# Interface mutations in a minibinder against a Lachnospiraceae HNH nuclease domain-containing protein

The binder covers a largely helical surface of its target, an HNH nuclease domain-containing protein from Lachnospiraceae, where a hydrophobic patch lies among charged side chains. All structures and binding effects described here, however plausible, are computed predictions and have not been measured.

Target sequence: MKRRKRKENLKNLIWAKTNGICAKCGRAVEIDKRTIDHFIPKYHGGTDDIRNLIPLCKACNRAKSSRLMSIEECCPFLDEEYKIEIRKYVGRK

Starting binder, 82 residues: QSEVDKLEEQMEKGLEKARKFKKKGKKEDSEEEKKEILDFLREPFSKMLDKVQEASDDKNDEYIKRLLKFKRILDKAKSYLQ

The two are predicted to dock like this:
């Protein structure tokens, strides 16, 4: 129960970055179809840092796969404060 | 008083700055003041995000709720700054 609640809380946090829309395409996504992806994929050295986690629908998640993308290509619908936090995350690398 | 409570106090102070900005109306240096208020709010927001990232399992849920509150405060402040 604690681990399931924690996963739900993380998903809620990440999807609050866009108030329930896909960060890439801007479409509203039902709760059970929401995914979490990495801005910098783990393949390219990305971590599970909250700053690196973005809310994508399943189709956009699949289309991004493990590619490196700019913020404007990957997640233009993120609120500005979260784009700022991504830039900080990238700059720490 | 906990560090999280201090961060929340900073968020509320920033919200008050935004509300006062709206009451004053647009002026010659309005864009610079908007940036200063947003920067003031984004600092405690970023620090709260660090705390969620570093939180132990037993504090993680509480800190996530606080971060979401900070996001709501930031959004409300943005509405005043428009």
């Amino acid at each position: 129960m604690k681990r399931r609640k924690r996963k739900e809380n993380l998903k809620n946090l990440i999807w609050a970055k866009t108030n329930g829309i896909c960060a890439k395409c801007g479409r509203a996504v039902e709760i059970d179809k929401r995914t979490i992806d990495h801005f910098i994929p783990k393949y390219h050295g990305g971590t599970d840092d909250i700053r690196n986690l973005i809310p994508l629908c399943k189709a956009c998640n699949r289309a991004k796969s493990s590619r490196l993308m700019s913020i404007e290509e990957c997640c233009p619908f993120l609120d500005e404060e979260y784009k700022i936090e991504i830039r900080k995350y990238v700059g720490r690398k | 008083q906990s560090e999280v409570d201090k961060l929340e106090e900073q968020m509320e102070k920033g919200l008050e700055k935004a509300r006062k900005f709206k009451k004053k109306g647009k002026k010659e240096d309005s864009e610079e003041e908007k940036k200063e208020i947003l920067d003031f709010l984004r600092e405690p927001f970023s620090k709260m995000l660090d705390k969620v990232q570093e939180a132990s399992d037993d504090k993680n849920d509480e800190y996530i709720k606080r971060l979401l509150k900070f996001k709501r405060i930031l959004d409300k402040a943005k509405s005043y700054l428009q």

Binder helices 2 and 3 present F45, L49, V52, I64, L67 and L68 to target L13, I50 and Y82. Around them, binder D50 pairs with target R51 and R92, while binder K71 and K78 face the acidic region of target D79 and E81. Each mutant is made from, and compared with, the best design so far, called the template.

## D50Y/Q53R/K71M

When D50Y/Q53R/K71M is applied, binding is predicted to weaken sharply. Binder Y50 loses the salt bridges to target R51 and R92, and binder R53 pairs with target D49 but brings positive charge near target R51. Binder M71 exchanges its salt bridges for packing against target L13, retaining target Y82. The pose shifts, and no single mutation can be blamed.

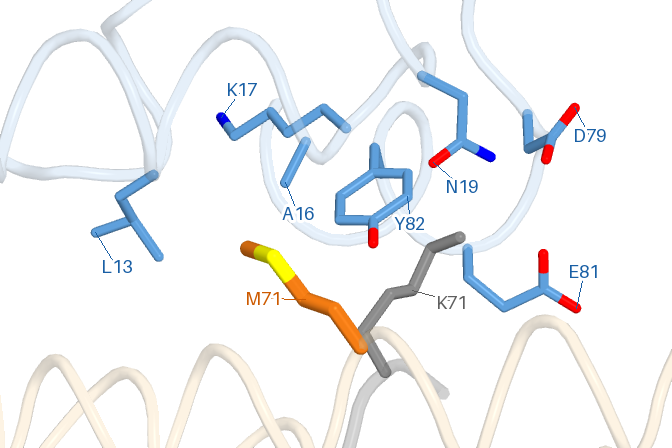
K71M near target L13, D79, E81 and Y82, with the old side chain gray, the new one orange and target residues blue. The close-ups each come from a single predicted structure, whose polar contacts are dashed; only those that persist from model to model count as bonds in the text.

## Q53E/I64L/K78E

Q53E/I64L/K78E registers as a large predicted regression from the template. The mutant cannot be placed reliably, so its contacts are unknown. In the template, Q53 lies against target D49 and K78 pairs with target E81, so both new glutamates may meet repulsion.

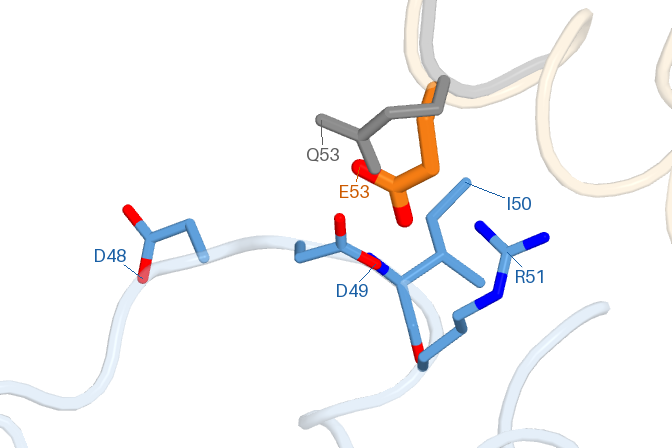
Q53E, overlaid on the template pose, beside target D48, D49, I50 and R51.

## F45W/I64Y

With F45W/I64Y in place, the target is predicted to be engaged about as well as by the template, which is retained. Binder W45 keeps target Y82 and trades target E81 for E85, while binder Y64 adds target L10 and I50 to its contacts. Both sites appear to accommodate larger aromatic groups without net benefit.

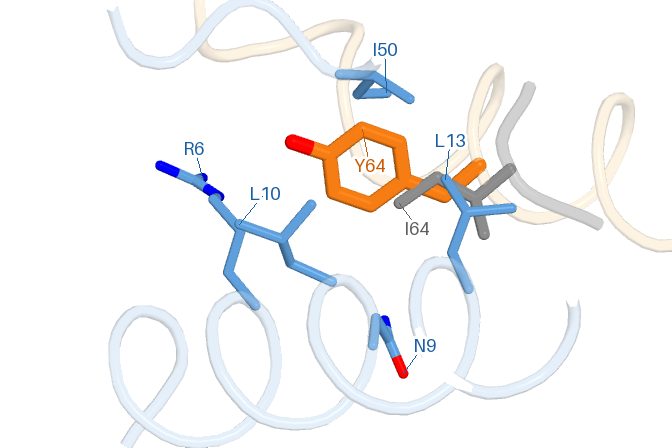
I64Y among target N9, L10, L13 and I50.

## F45N/L49D/N60S

Applying F45N/L49D/N60S is expected to weaken binding greatly. Binder N45 loses the phenylalanine's contacts with target E81 and Y82, and binder D49 places a carboxylate near target E85. Binder position 60 gives up only a glancing contact with target R6, so polar groups on the hydrophobic face are the likelier cause.

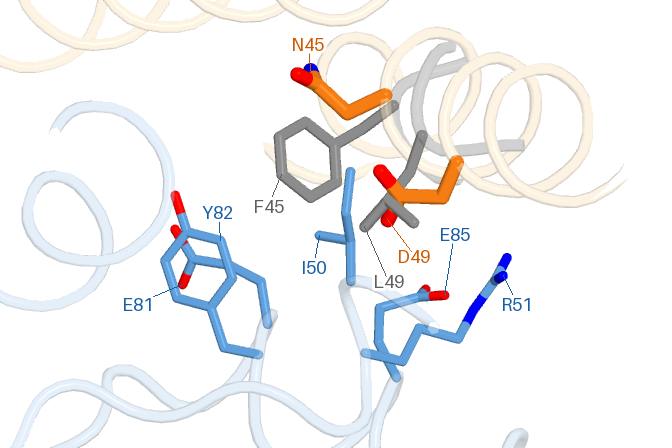
L49D and F45N facing target I50, R51, E81, Y82 and E85.

## D61E/I64Y/L67F

D61E/I64Y/L67F registers essentially no predicted change from the template and is not kept. Binder E61 preserves the hydrogen bond to target N9, while the new aromatic rings at 64 and 67 reach target N12 and Y82, respectively. Losses may offset these gains, as binder L68 leaves target L13 and binder K71 leaves target D79.

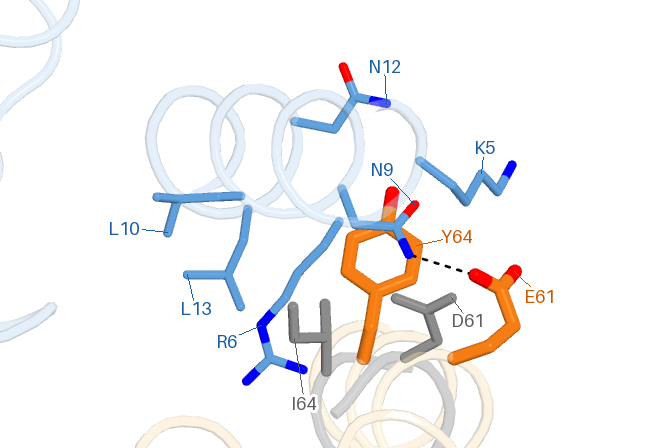
I64Y and D61E beside target N9, N12 and L13.

## I64Q/D75N/K78Y

With I64Q/D75N/K78Y in place, modelled engagement is far worse than the template's, and no dependable pose emerges. D75N removes a negative charge near target D79 and E81, but any relief may be outweighed by losing the salt bridge of binder K78 and placing polar glutamine beside target L13.

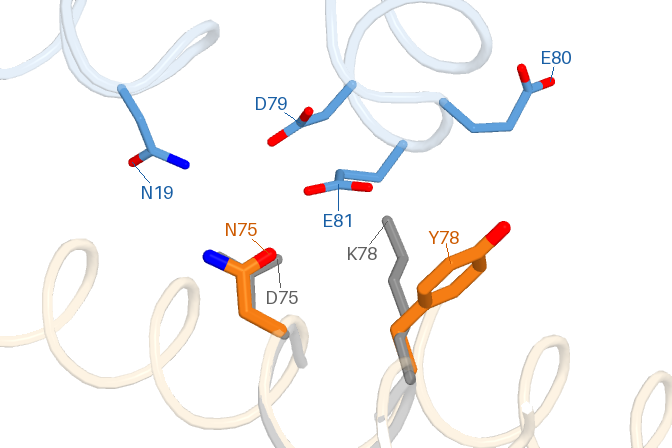
D75N and K78Y, overlaid on the template pose, near target N19, D79 and E81.

## R42N/L49F/L74V

When R42N/L49F/L74V is applied, binding is predicted to weaken. Binder F49 adds contact with target Y82, but the shorter binder N42 and V74 only graze target E81, and position 42 also loosens from target I84. Lost reach plausibly outweighs the added aromatic contact.

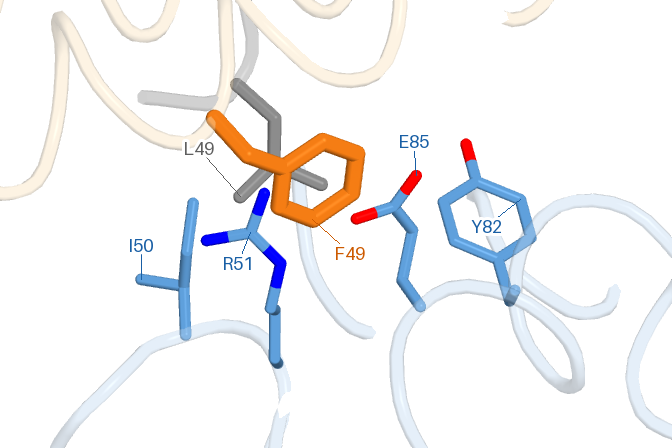
L49F among target I50, R51, Y82 and E85.

## D61E/I64V

For D61E/I64V, the prediction is little change from the template, which stays. Binder E61 swaps a hydrogen bond to target N9 for a salt bridge to target K5, while the smaller binder V64 merely brushes target N9 and L13. Either both effects are minor or they cancel.

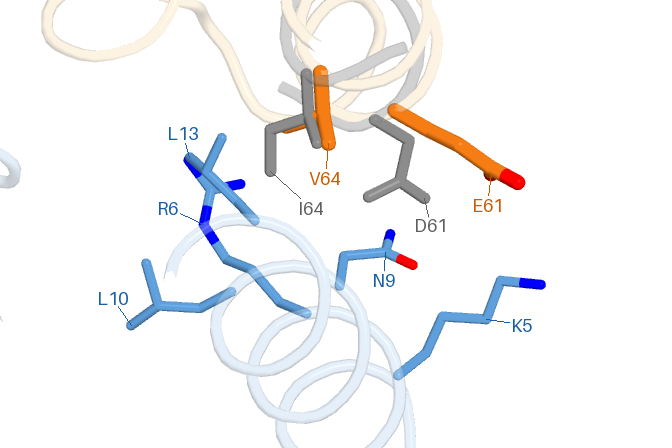
I64V and D61E near target K5, N9 and L13.

## E9A/K71M

With E9A/K71M in place, the target is predicted to be engaged better, and this mutant becomes the template. Binder M71 gives up salt bridges to target D79 and E81 and settles against target L13, A16 and Y82, surroundings that suit a flexible nonpolar chain. Binder K78 picks up target D79, and binder D75 hydrogen-bonds to target N19.

Binder position 9, in helix 1, has no stable target contact before or after, so K71M is the likelier contributor, although it is not isolated. Its presence in D50Y/Q53R/K71M suggests that the accompanying mutations drove that loss.

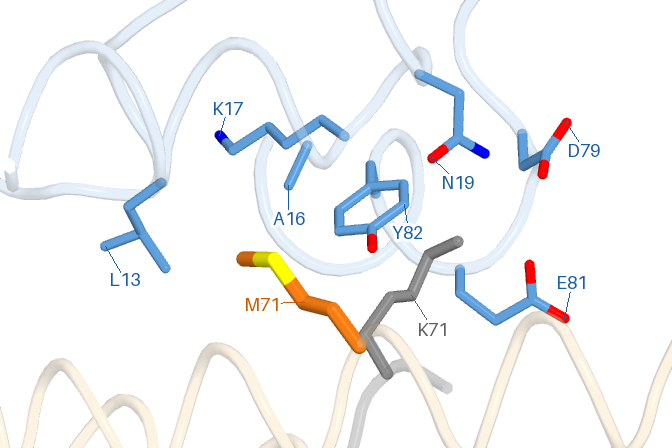
K71M among target L13, A16, D79, E81 and Y82.

## L38F/F45A

When L38F/F45A is applied, binding is expected to weaken severely, with no reliable placement of the binder. Alanine removes the ring that rests on target Y82, echoing F45N. Binder L38 only skims target E81, though added bulk there could also contribute.

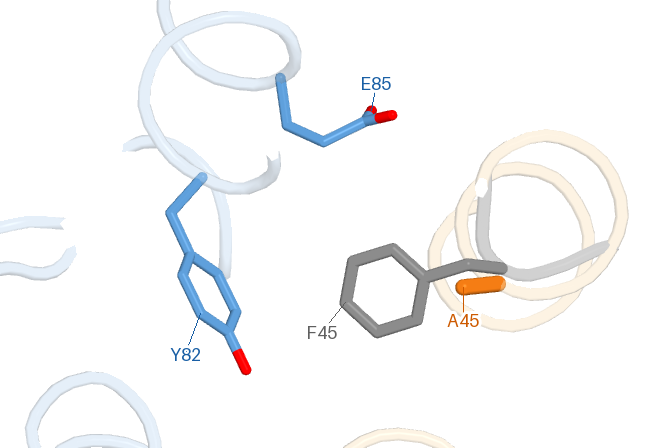
F45A, overlaid on the template pose, beside target Y82 and E85.

## R42L/F45L/K78M

R42L/F45L/K78M amounts to a large computed regression from the template. Its pose is uncertain, but the mutations remove the charges that pair with target D79 and E81, along with the ring against target Y82. Hydrophobicity alone seems insufficient in this region.

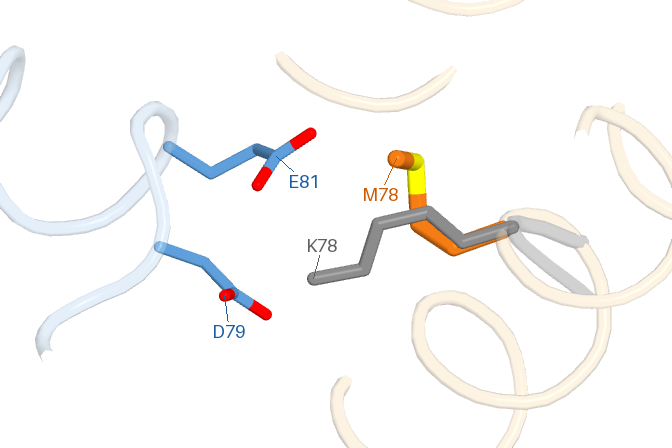
K78M, overlaid on the template pose, beside target D79 and E81.

## R42I/F45R/D61E

With R42I/F45R/D61E in place, predicted engagement is far worse, and the binding geometry is unresolved. Binder I42 cannot form a salt bridge to target E81, and F45R substitutes a charged group for the ring at target Y82. D61E appears in earlier neutral mutants, making it the least likely cause.

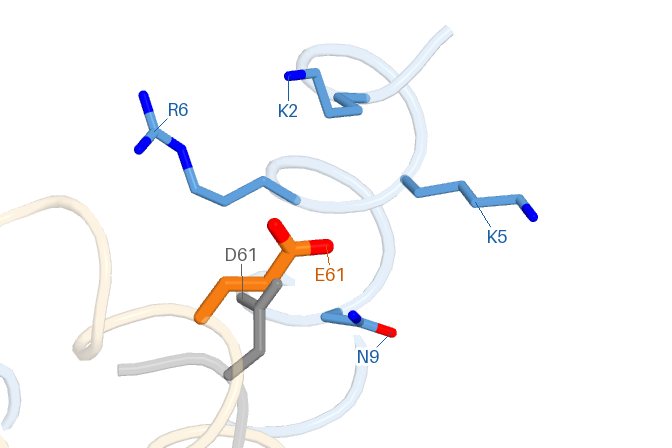
D61E near target K2, K5, R6 and N9.

## L49M/Q53N/I64V

When L49M/Q53N/I64V is applied, binding is predicted to strengthen, and all three mutations enter the template. Binder M49 keeps the leucine's contacts and extends to target Y82. Binder N53 retains the hydrogen bond to the target I50 backbone, packs against that residue and gains a hydrogen bond to target D49. Binder V64 still meets target L13. A closer fit along helix 2 may explain the gain, although the contributions are not separated.

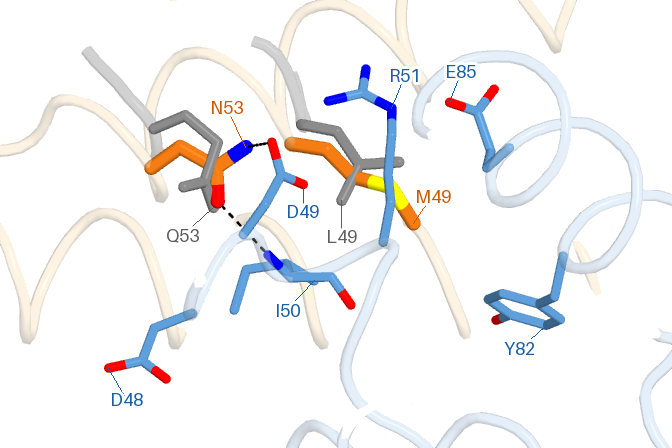
L49M and Q53N facing target D49, I50, R51, Y82 and E85.

## N60K/M71K

N60K/M71K registers as a predicted regression from the template. The restored binder K71 pairs with target D79 and hydrogen-bonds to target N19 and the A16 backbone, but leaves target L13. These polar bonds may not repay the lost packing and the cost of desolvating lysine. Binder K60 loses a marginal contact with target R6 and could share responsibility.

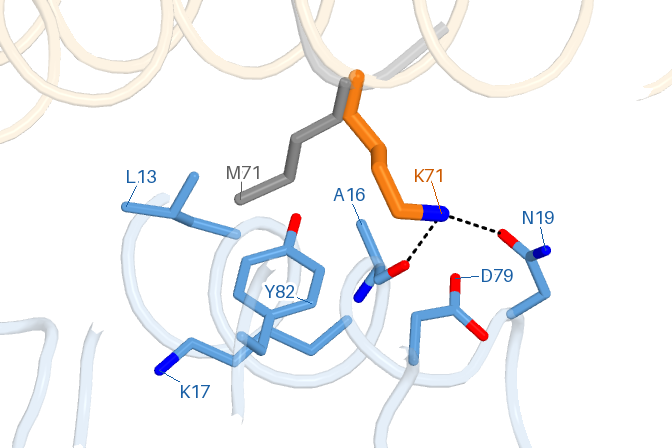
M71K among target L13, A16, N19, D79 and Y82.

## R42Q/D61E/L68I

With R42Q/D61E/L68I in place, modelled engagement is better than the template's, and the mutations are carried forward. Binder Q42 keeps target I84 and adds hydrogen bonds to target E85 and the E81 backbone. Binder E61 pairs with target K5, and binder I68 reaches target A16 as well as L13. Any of these could contribute.

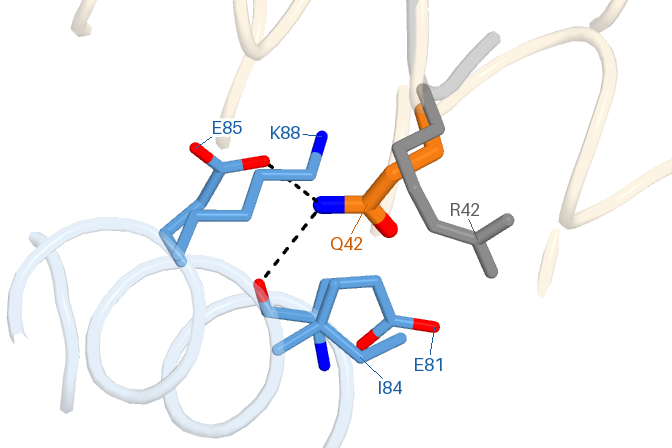
R42Q beside target E81, I84, E85 and K88.

## D50N/R72I/L74R

Applying D50N/R72I/L74R is expected to weaken binding, so the template stands. Binder N50 has only a hydrogen bond to target R51 in place of salt bridges to target R51 and R92. Binder I72 loses the hydrogen bonds to target N19 and the A16 backbone. Binder R74 gains a salt bridge to target E81 and a hydrogen bond to target Y82, apparently too little to compensate.

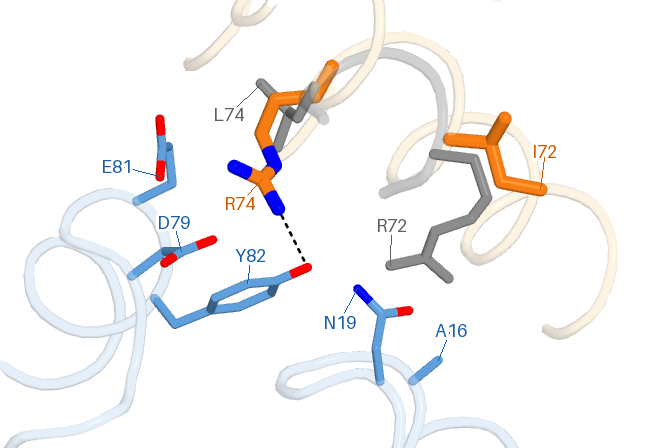
L74R and R72I near target A16, N19, E81 and Y82.

## The combined design: E9A/R42Q/L49M/Q53N/D61E/I64V/L68I/K71M

The best design overall is the template produced by R42Q/D61E/L68I. It is predicted to bind far better than the starting binder, and its interface is modelled with confidence.

Final sequence: QSEVDKLEAQMEKGLEKARKFKKKGKKEDSEEEKKEILDFLQEPFSKMMDKVNEASDDKNEEYVKRLIKFMRILDKAKSYLQ

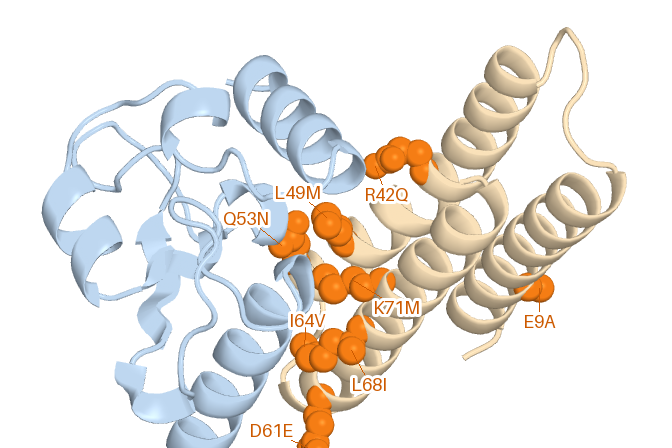
The final complex, with the target pale blue, the binder pale orange and side chains that differ from the start as orange spheres.

## What the target wants from a binder

The predictions favor a nonpolar center over target L13, A16, I50 and Y82. On the binder, this means an aromatic residue at 45, methionine at 49 and 71, and aliphatic side chains at 52, 67 and 68. Binder position 64 appears permissive, accepting valine, isoleucine or tyrosine.

At the rim, they favor matched polar groups: binder Q42 and N53 for hydrogen bonds, binder R72 toward target A16 and N19, acidic residues at 50, 57 and 61 toward target arginines and K5, and binder K78 toward target D79 and E81.

Because mutations are tested in groups, these preferences remain inferences. Within that limit, the predictions argue against removing the ring at binder position 45, losing the charge at 50 or 78, or introducing carboxylates beside target D49, E81 or E85.